The site on the bacterial toxin RelE posed a mixed chemical problem. Along a largely helical surface, hydrophobic side chains lay among charged ones, so a binder had to cover the former without stranding the latter away from water. Every structure and outcome here came from computational prediction, and none from an experiment.

Target sequence: MDWRVVYFREASGRSPVETFIDGLAIEEKVEITVGIDMLRSHGISLGRPWVAPLGKGLWELRIRSRRQLRILYFLHTEKTFVLLHGFVKKTREVPQSEIQIAARRMKQYLGR

Starting nanobody: EVQLVESGGGLVQAGGSLRLSCVASGITIENNALAWYRQPPGNERDWVATIIKSGTYYADSVKGRFTVSRDNAKNTLYLQMNSLEPEDTATYYCWDFLYQIWGQGTLVTVSS

Residues are numbered sequentially along each chain, without an antibody numbering scheme. All substitutions were in the binder, and each design was built on the current lead, initially the starting nanobody.

## Design 1

Y57R replaced a CDR2 tyrosine resting on the target's Val30, and F97G removed a CDR3 ring lying against the target's Val34 and Trp50. Introducing the pair was predicted to lower binding. No reliable pose emerged. Losing two aromatic rings probably left hydrophobic surface uncovered, although their effects could not be separated.

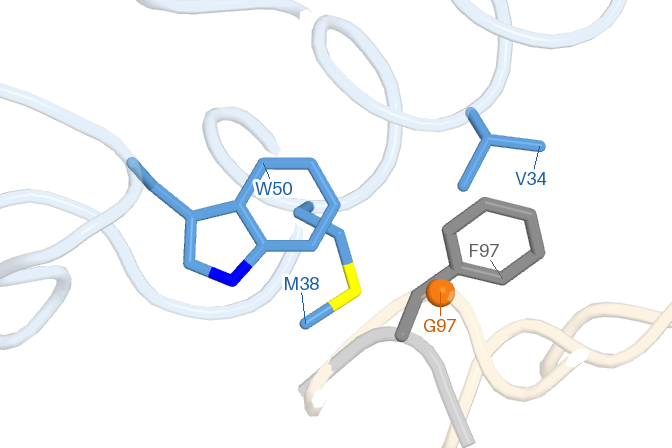
F97G beside the target's Val34, Met38 and Trp50, with the old side chain in gray, the new in orange and target residues in blue. The close-ups each come from a single predicted structure, whose polar contacts are dashed; the description keeps to bonds found in a majority of the models.

## Design 2

L98F and Q100M altered CDR3 residues that touched the target's Met38 and Trp50, respectively. With both included, the binder was expected to outbind the current lead, and they were carried forward. Phe98 reached the target's Met38, His42 and Leu46, while Met100 met the target's Pro49. Together, the broader ring and less polar chain presumably covered this hydrophobic patch more fully.

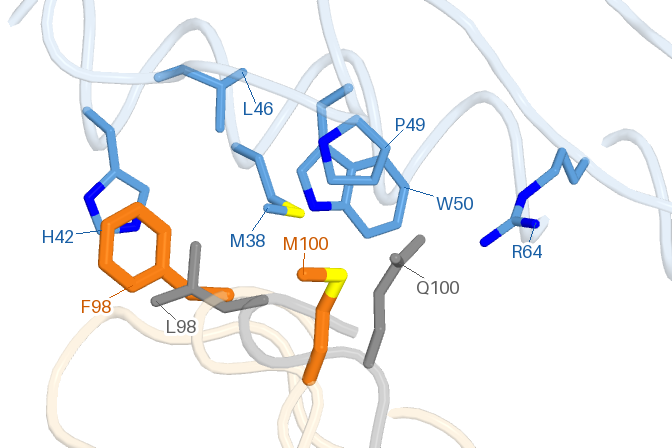
L98F and Q100M with the target's Met38, His42, Leu46, Pro49, Trp50 and Arg64.

## Design 3

A33T enlarged a CDR1 alanine that only grazed the target's Val34. It was expected to weaken the complex greatly, and no convincing pose remained. Threonine branches close to the backbone, and there may have been room for little more than a methyl group.

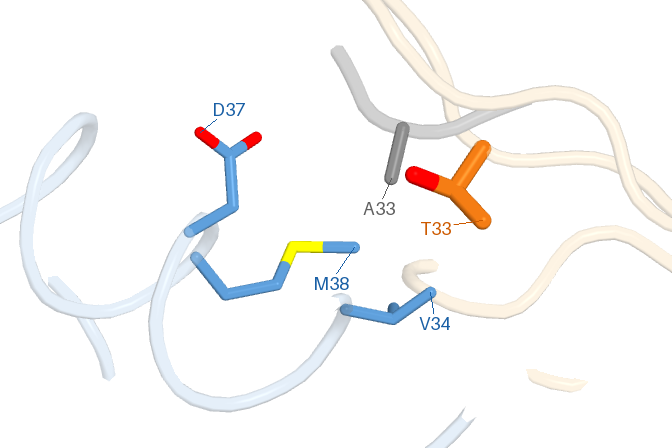
A33T near the target's Val34, Asp37 and Met38.

## Design 4

F97Y added a hydroxyl to the ring resting on the target's Val34. Once it was made, the modelled interaction was greatly strengthened, and this became the current lead. Tyr97 kept the same partner, and neighboring Phe98 gained the target's Trp50. The hydroxyl may have suited the partly polar surroundings, but no hydrogen bond from it was identified, and the contacts did not explain so large a gain.

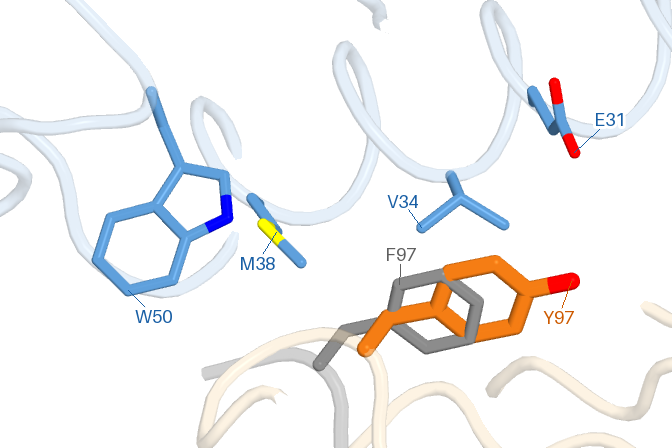
F97Y among the target's Glu31, Val34, Met38 and Trp50.

## Design 5

A33P and Y97L changed two residues touching the target's Val34, and Y57F changed one on its Val30. F98H replaced the ring spanning the target's Met38, His42, Leu46 and Trp50. The combination severely compromised predicted affinity, leaving no dependable pose. Proline could have distorted CDR1, or the CDR3 substitutions could have loosened the aromatic packing.

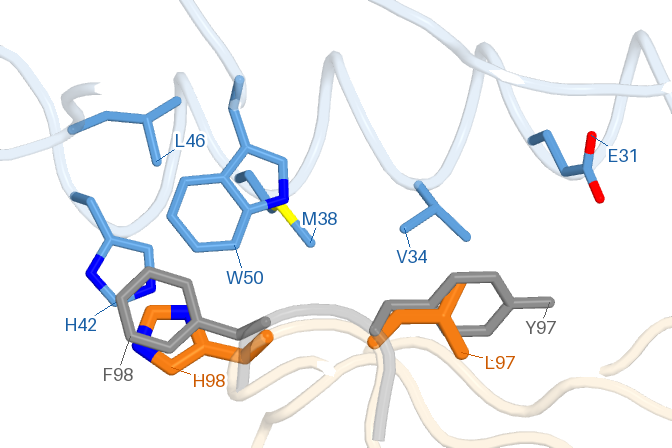
F98H and Y97L laid onto the earlier pose, with the target's Glu31, Val34, Met38, His42, Leu46 and Trp50.

## Design 6

T50S trimmed a CDR2 residue on the target's Val30, and M100F replaced the methionine against the target's Pro49 and Trp50. Introducing them left predicted binding about the same, so the current lead stayed.

Ser50 only brushed the valine, while Phe100 kept both partners and added the target's Arg64. The binder's Tyr37 gained a hydrogen bond to the target's Glu27, and its Trp47 and Ile52 shifted their packing, but Phe98 lost the target's His42 and Leu46. Gains and losses apparently balanced.

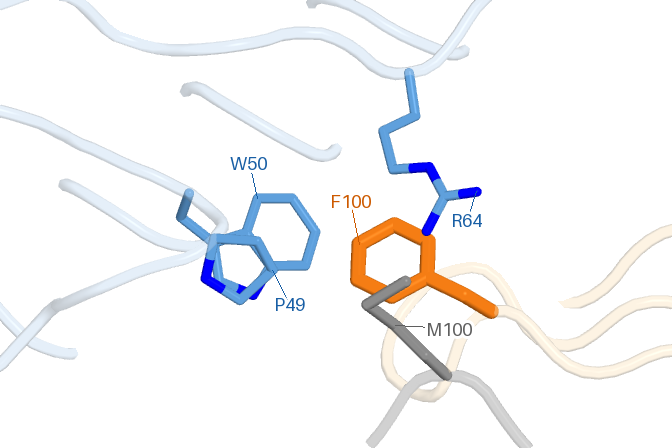
M100F with the target's Pro49, Trp50 and Arg64.

## Design 7

N31Q and I52N changed residues that touched the target's Asp37, the first only lightly. Y57D replaced the ring on the target's Val30, and F98Q the ring on its Met38 patch. With these included, the binder was predicted to underperform the current lead by a wide margin, and it had no credible pose. Three hydrophobic side chains had become polar or charged, probably making them costly to bury.

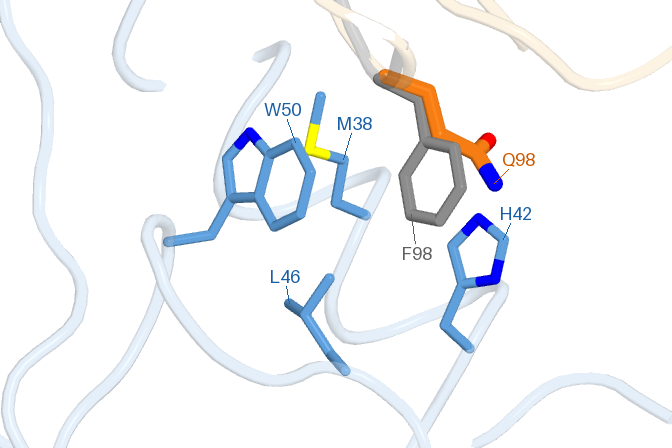
F98Q laid onto the earlier pose, with the target's Met38, His42, Leu46 and Trp50.

## Design 8

M100G removed the side chain lying on the target's Pro49 and Trp50. This was expected to weaken the complex. Gly100 made no lasting contact, and a new one between the binder's Trp95 and the target's Arg64 did not compensate. Methionine's packing had probably been useful, though glycine may also have loosened the loop.

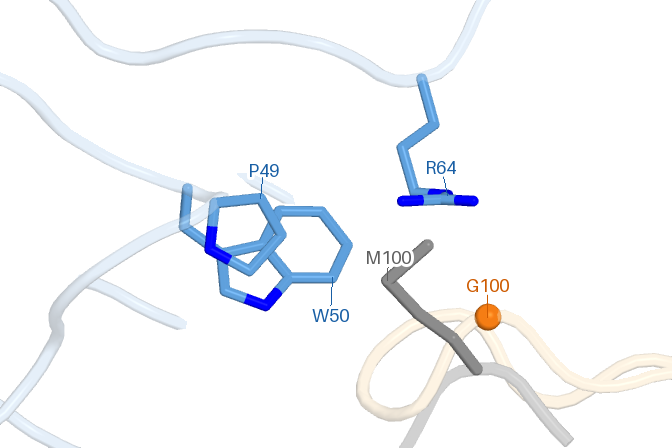
M100G beside the target's Pro49, Trp50 and Arg64.

## Design 9

N31Y and T50Q enlarged residues that grazed the target's Asp37 and rested on its Val30, respectively. Y97L and F98L replaced the rings on the target's Val34 and Met38 patch. Once these were made, the modelled interaction was badly undermined, with no trustworthy pose. Leucine preserves hydrophobicity but lacks a ring's flat face, and crowding by the two larger residues was also plausible.

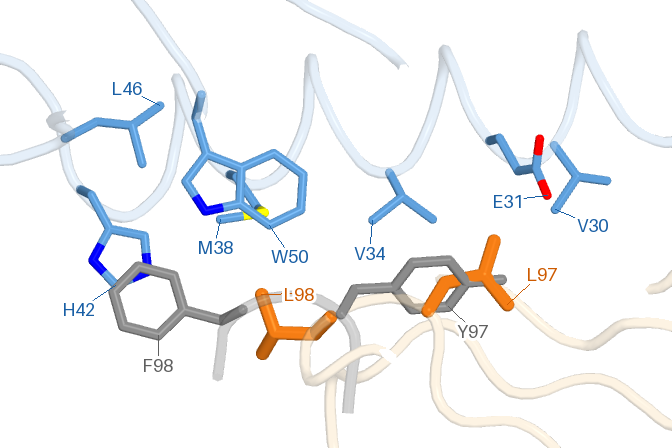
Y97L and F98L with the target's Val30, Glu31, Val34, Met38, His42, Leu46 and Trp50.

## Design 10

A33W put the largest side chain where alanine touched the target's Val34. The substitution sharply compromised predicted affinity, and no pose could be assigned with confidence. Together with A33T, this suggested a tight space against the target helix.

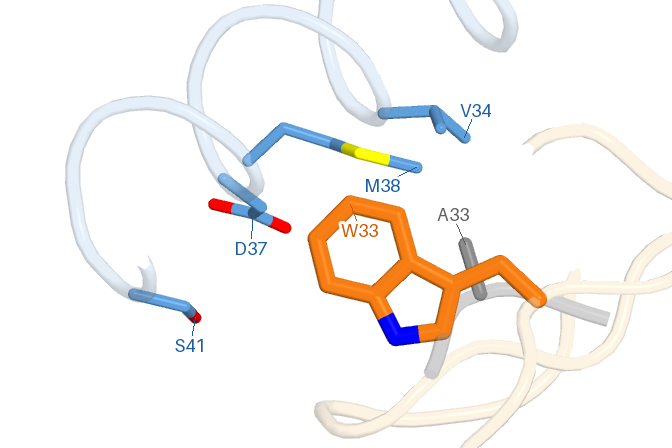
A33W near the target's Val34, Asp37, Met38 and Ser41.

## Design 11

A33V enlarged the same alanine on the target's Val34, while I52K replaced the isoleucine against the target's Asp37. Introducing both was predicted to lower binding greatly. No reliable pose was found, although lysine could in principle pair with aspartate. Valine, shaped like threonine, may have crowded the helix, so the lysine could not be judged separately.

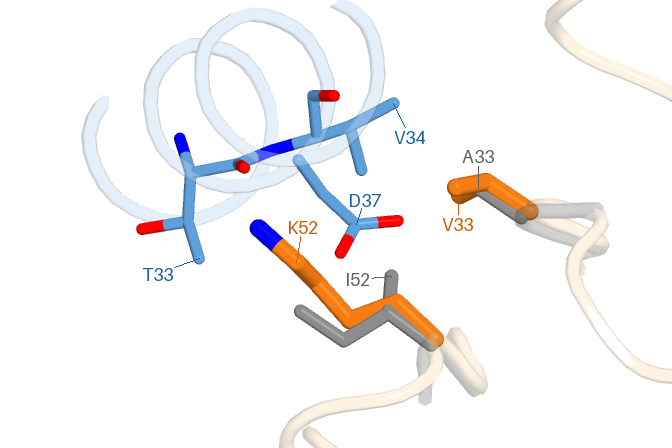
I52K and A33V laid onto the earlier pose, with the target's Thr33, Val34 and Asp37.

## Design 12

N31G removed a glancing contact with the target's Asp37, and I52L reshaped the side chain packed against that aspartate. S54E and G55N changed CDR2 residues without steady contacts. With all four included, the binder was expected to outbind the current lead, which it replaced.

Of the four, only Leu52 touched the target steadily, spanning its Thr33, Val34 and Asp37. In the binder's framework, Tyr37 hydrogen-bonded to the target's Glu31, Asp46 formed a salt bridge with its Arg66, and Trp47 reached its Ile26. Phe98 and Met100 lost the target's Leu46 and Pro49, respectively. Leucine's more distant branch point may have improved the fit, but no substitution could be credited alone.

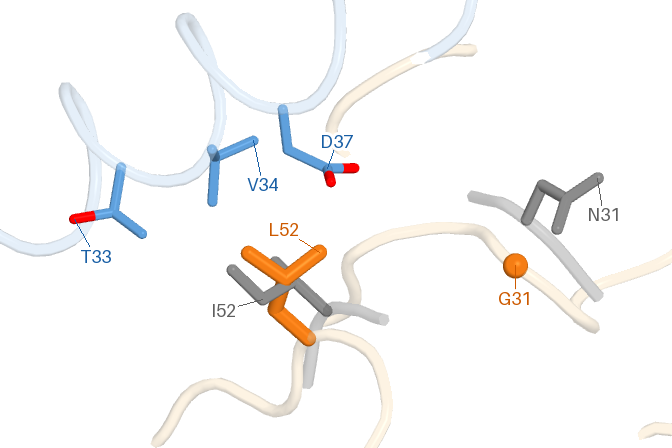
I52L and N31G with the target's Thr33, Val34 and Asp37.

## Design 13

T28N changed a CDR1 residue with no steady target contact. It was expected to leave the complex essentially unchanged, and was not retained. Asn28 also made no contact, as might be expected away from the interface.

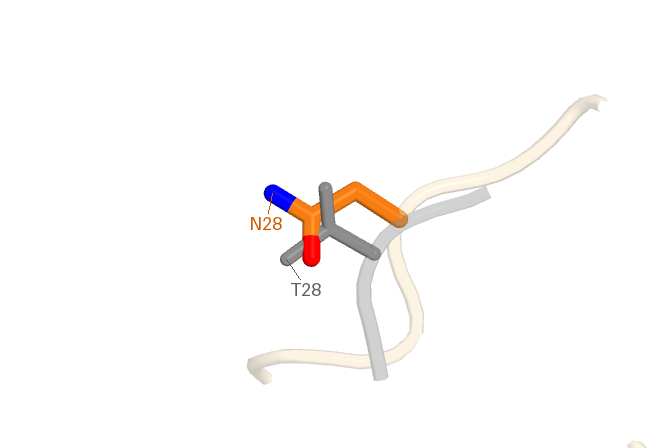
T28N, with no target residue near enough to draw.

## Design 14

A33T altered the contact with the target's Val34, T50Y and Y57E those with its Val30, and L52I the one spanning its Thr33, Val34 and Asp37. Once they were made, the modelled interaction was severely undermined, and no convincing pose survived. A33T had done similar damage alone and may have sufficed, while glutamate near an acidic helix could have added repulsion.

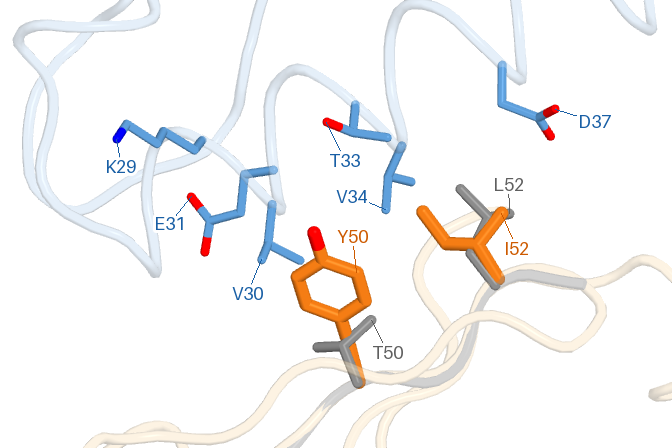
T50Y and L52I laid onto the earlier pose, with the target's Lys29, Val30, Glu31, Thr33, Val34 and Asp37.

## Design 15

N32I made a CDR1 residue without steady contacts hydrophobic. The substitution spared predicted affinity, and the current lead remained. Ile32 found no partner either, so its hydrophobicity presumably had nothing to act on.

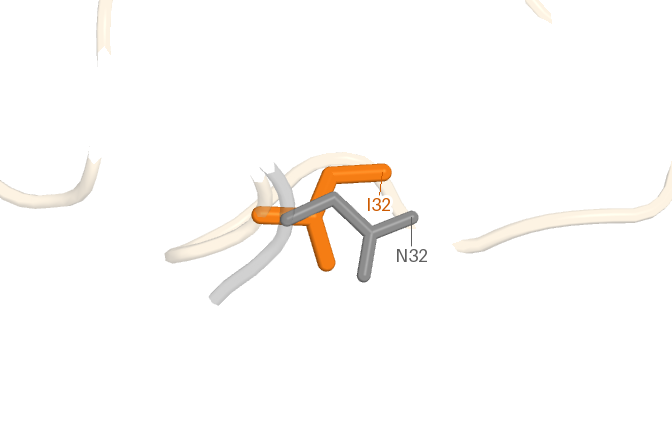
N32I, with no target residue within drawing range.

## Design 16

A33K and Y97T changed residues on the target's Val34, while T50V and Y57F changed residues on its Val30. Introducing them was predicted to lower binding greatly, and no dependable pose resulted. Crowding by Lys33 and loss of the Tyr97 ring were likely causes, which left the two milder substitutions unresolved.

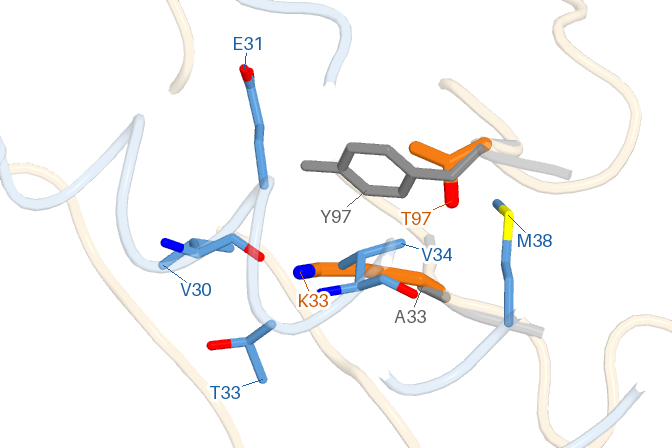
Y97T and A33K laid onto the earlier pose, with the target's Val30, Glu31, Thr33, Val34 and Met38.

## What the predictions favored

Design 12 was the best overall, carrying N31G, I52L, S54E, G55N, F97Y, L98F and Q100M. It had a confidently modelled interface and far stronger predicted binding than the start.

Final sequence: EVQLVESGGGLVQAGGSLRLSCVASGITIEGNALAWYRQPPGNERDWVATILKENTYYADSVKGRFTVSRDNAKNTLYLQMNSLEPEDTATYYCWDYFYMIWGQGTLVTVSS

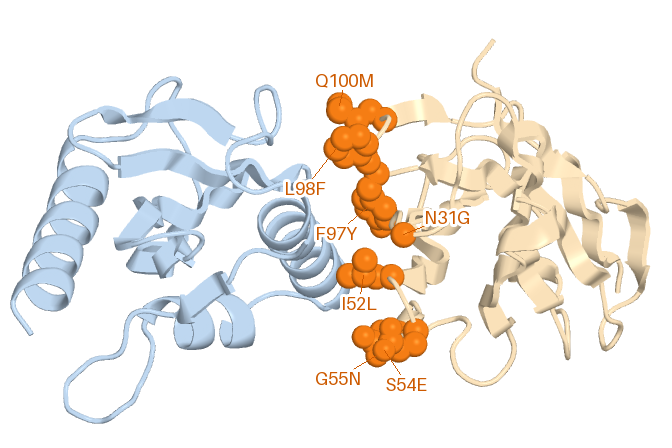
The final complex, with the target in pale blue, the binder in pale orange and side chains differing from the start as orange spheres.

The predictions favored close hydrophobic packing along the target helix. The binder's Trp47, Thr50 and Tyr57 covered the target's Val30, while Ala33, Leu52 and Tyr97 gathered around its Val34. Binder position 33 appeared to need a very small side chain, and position 97 clearly preferred tyrosine to phenylalanine. The target's Met38, His42 and Trp50 suited an aromatic ring at binder position 98, with a sizable nonpolar residue, methionine or perhaps phenylalanine, at 100.

Polar partners completed the modelled interface: the binder's Tyr37 with the target's Glu31, Lys53 with the target's Asp37, and Glu44 and Asp46 with the target's Arg66. None was tested by substitution, and the substitutions tried at binder positions 28 and 32 made little difference.

The predictions argued against enlarging Ala33 or stripping the side chain from position 100. Less directly, since these changes came in groups, they disfavored removing the CDR3 rings or putting polar or charged residues in place of the hydrophobic packing at binder positions 52, 57 and 98.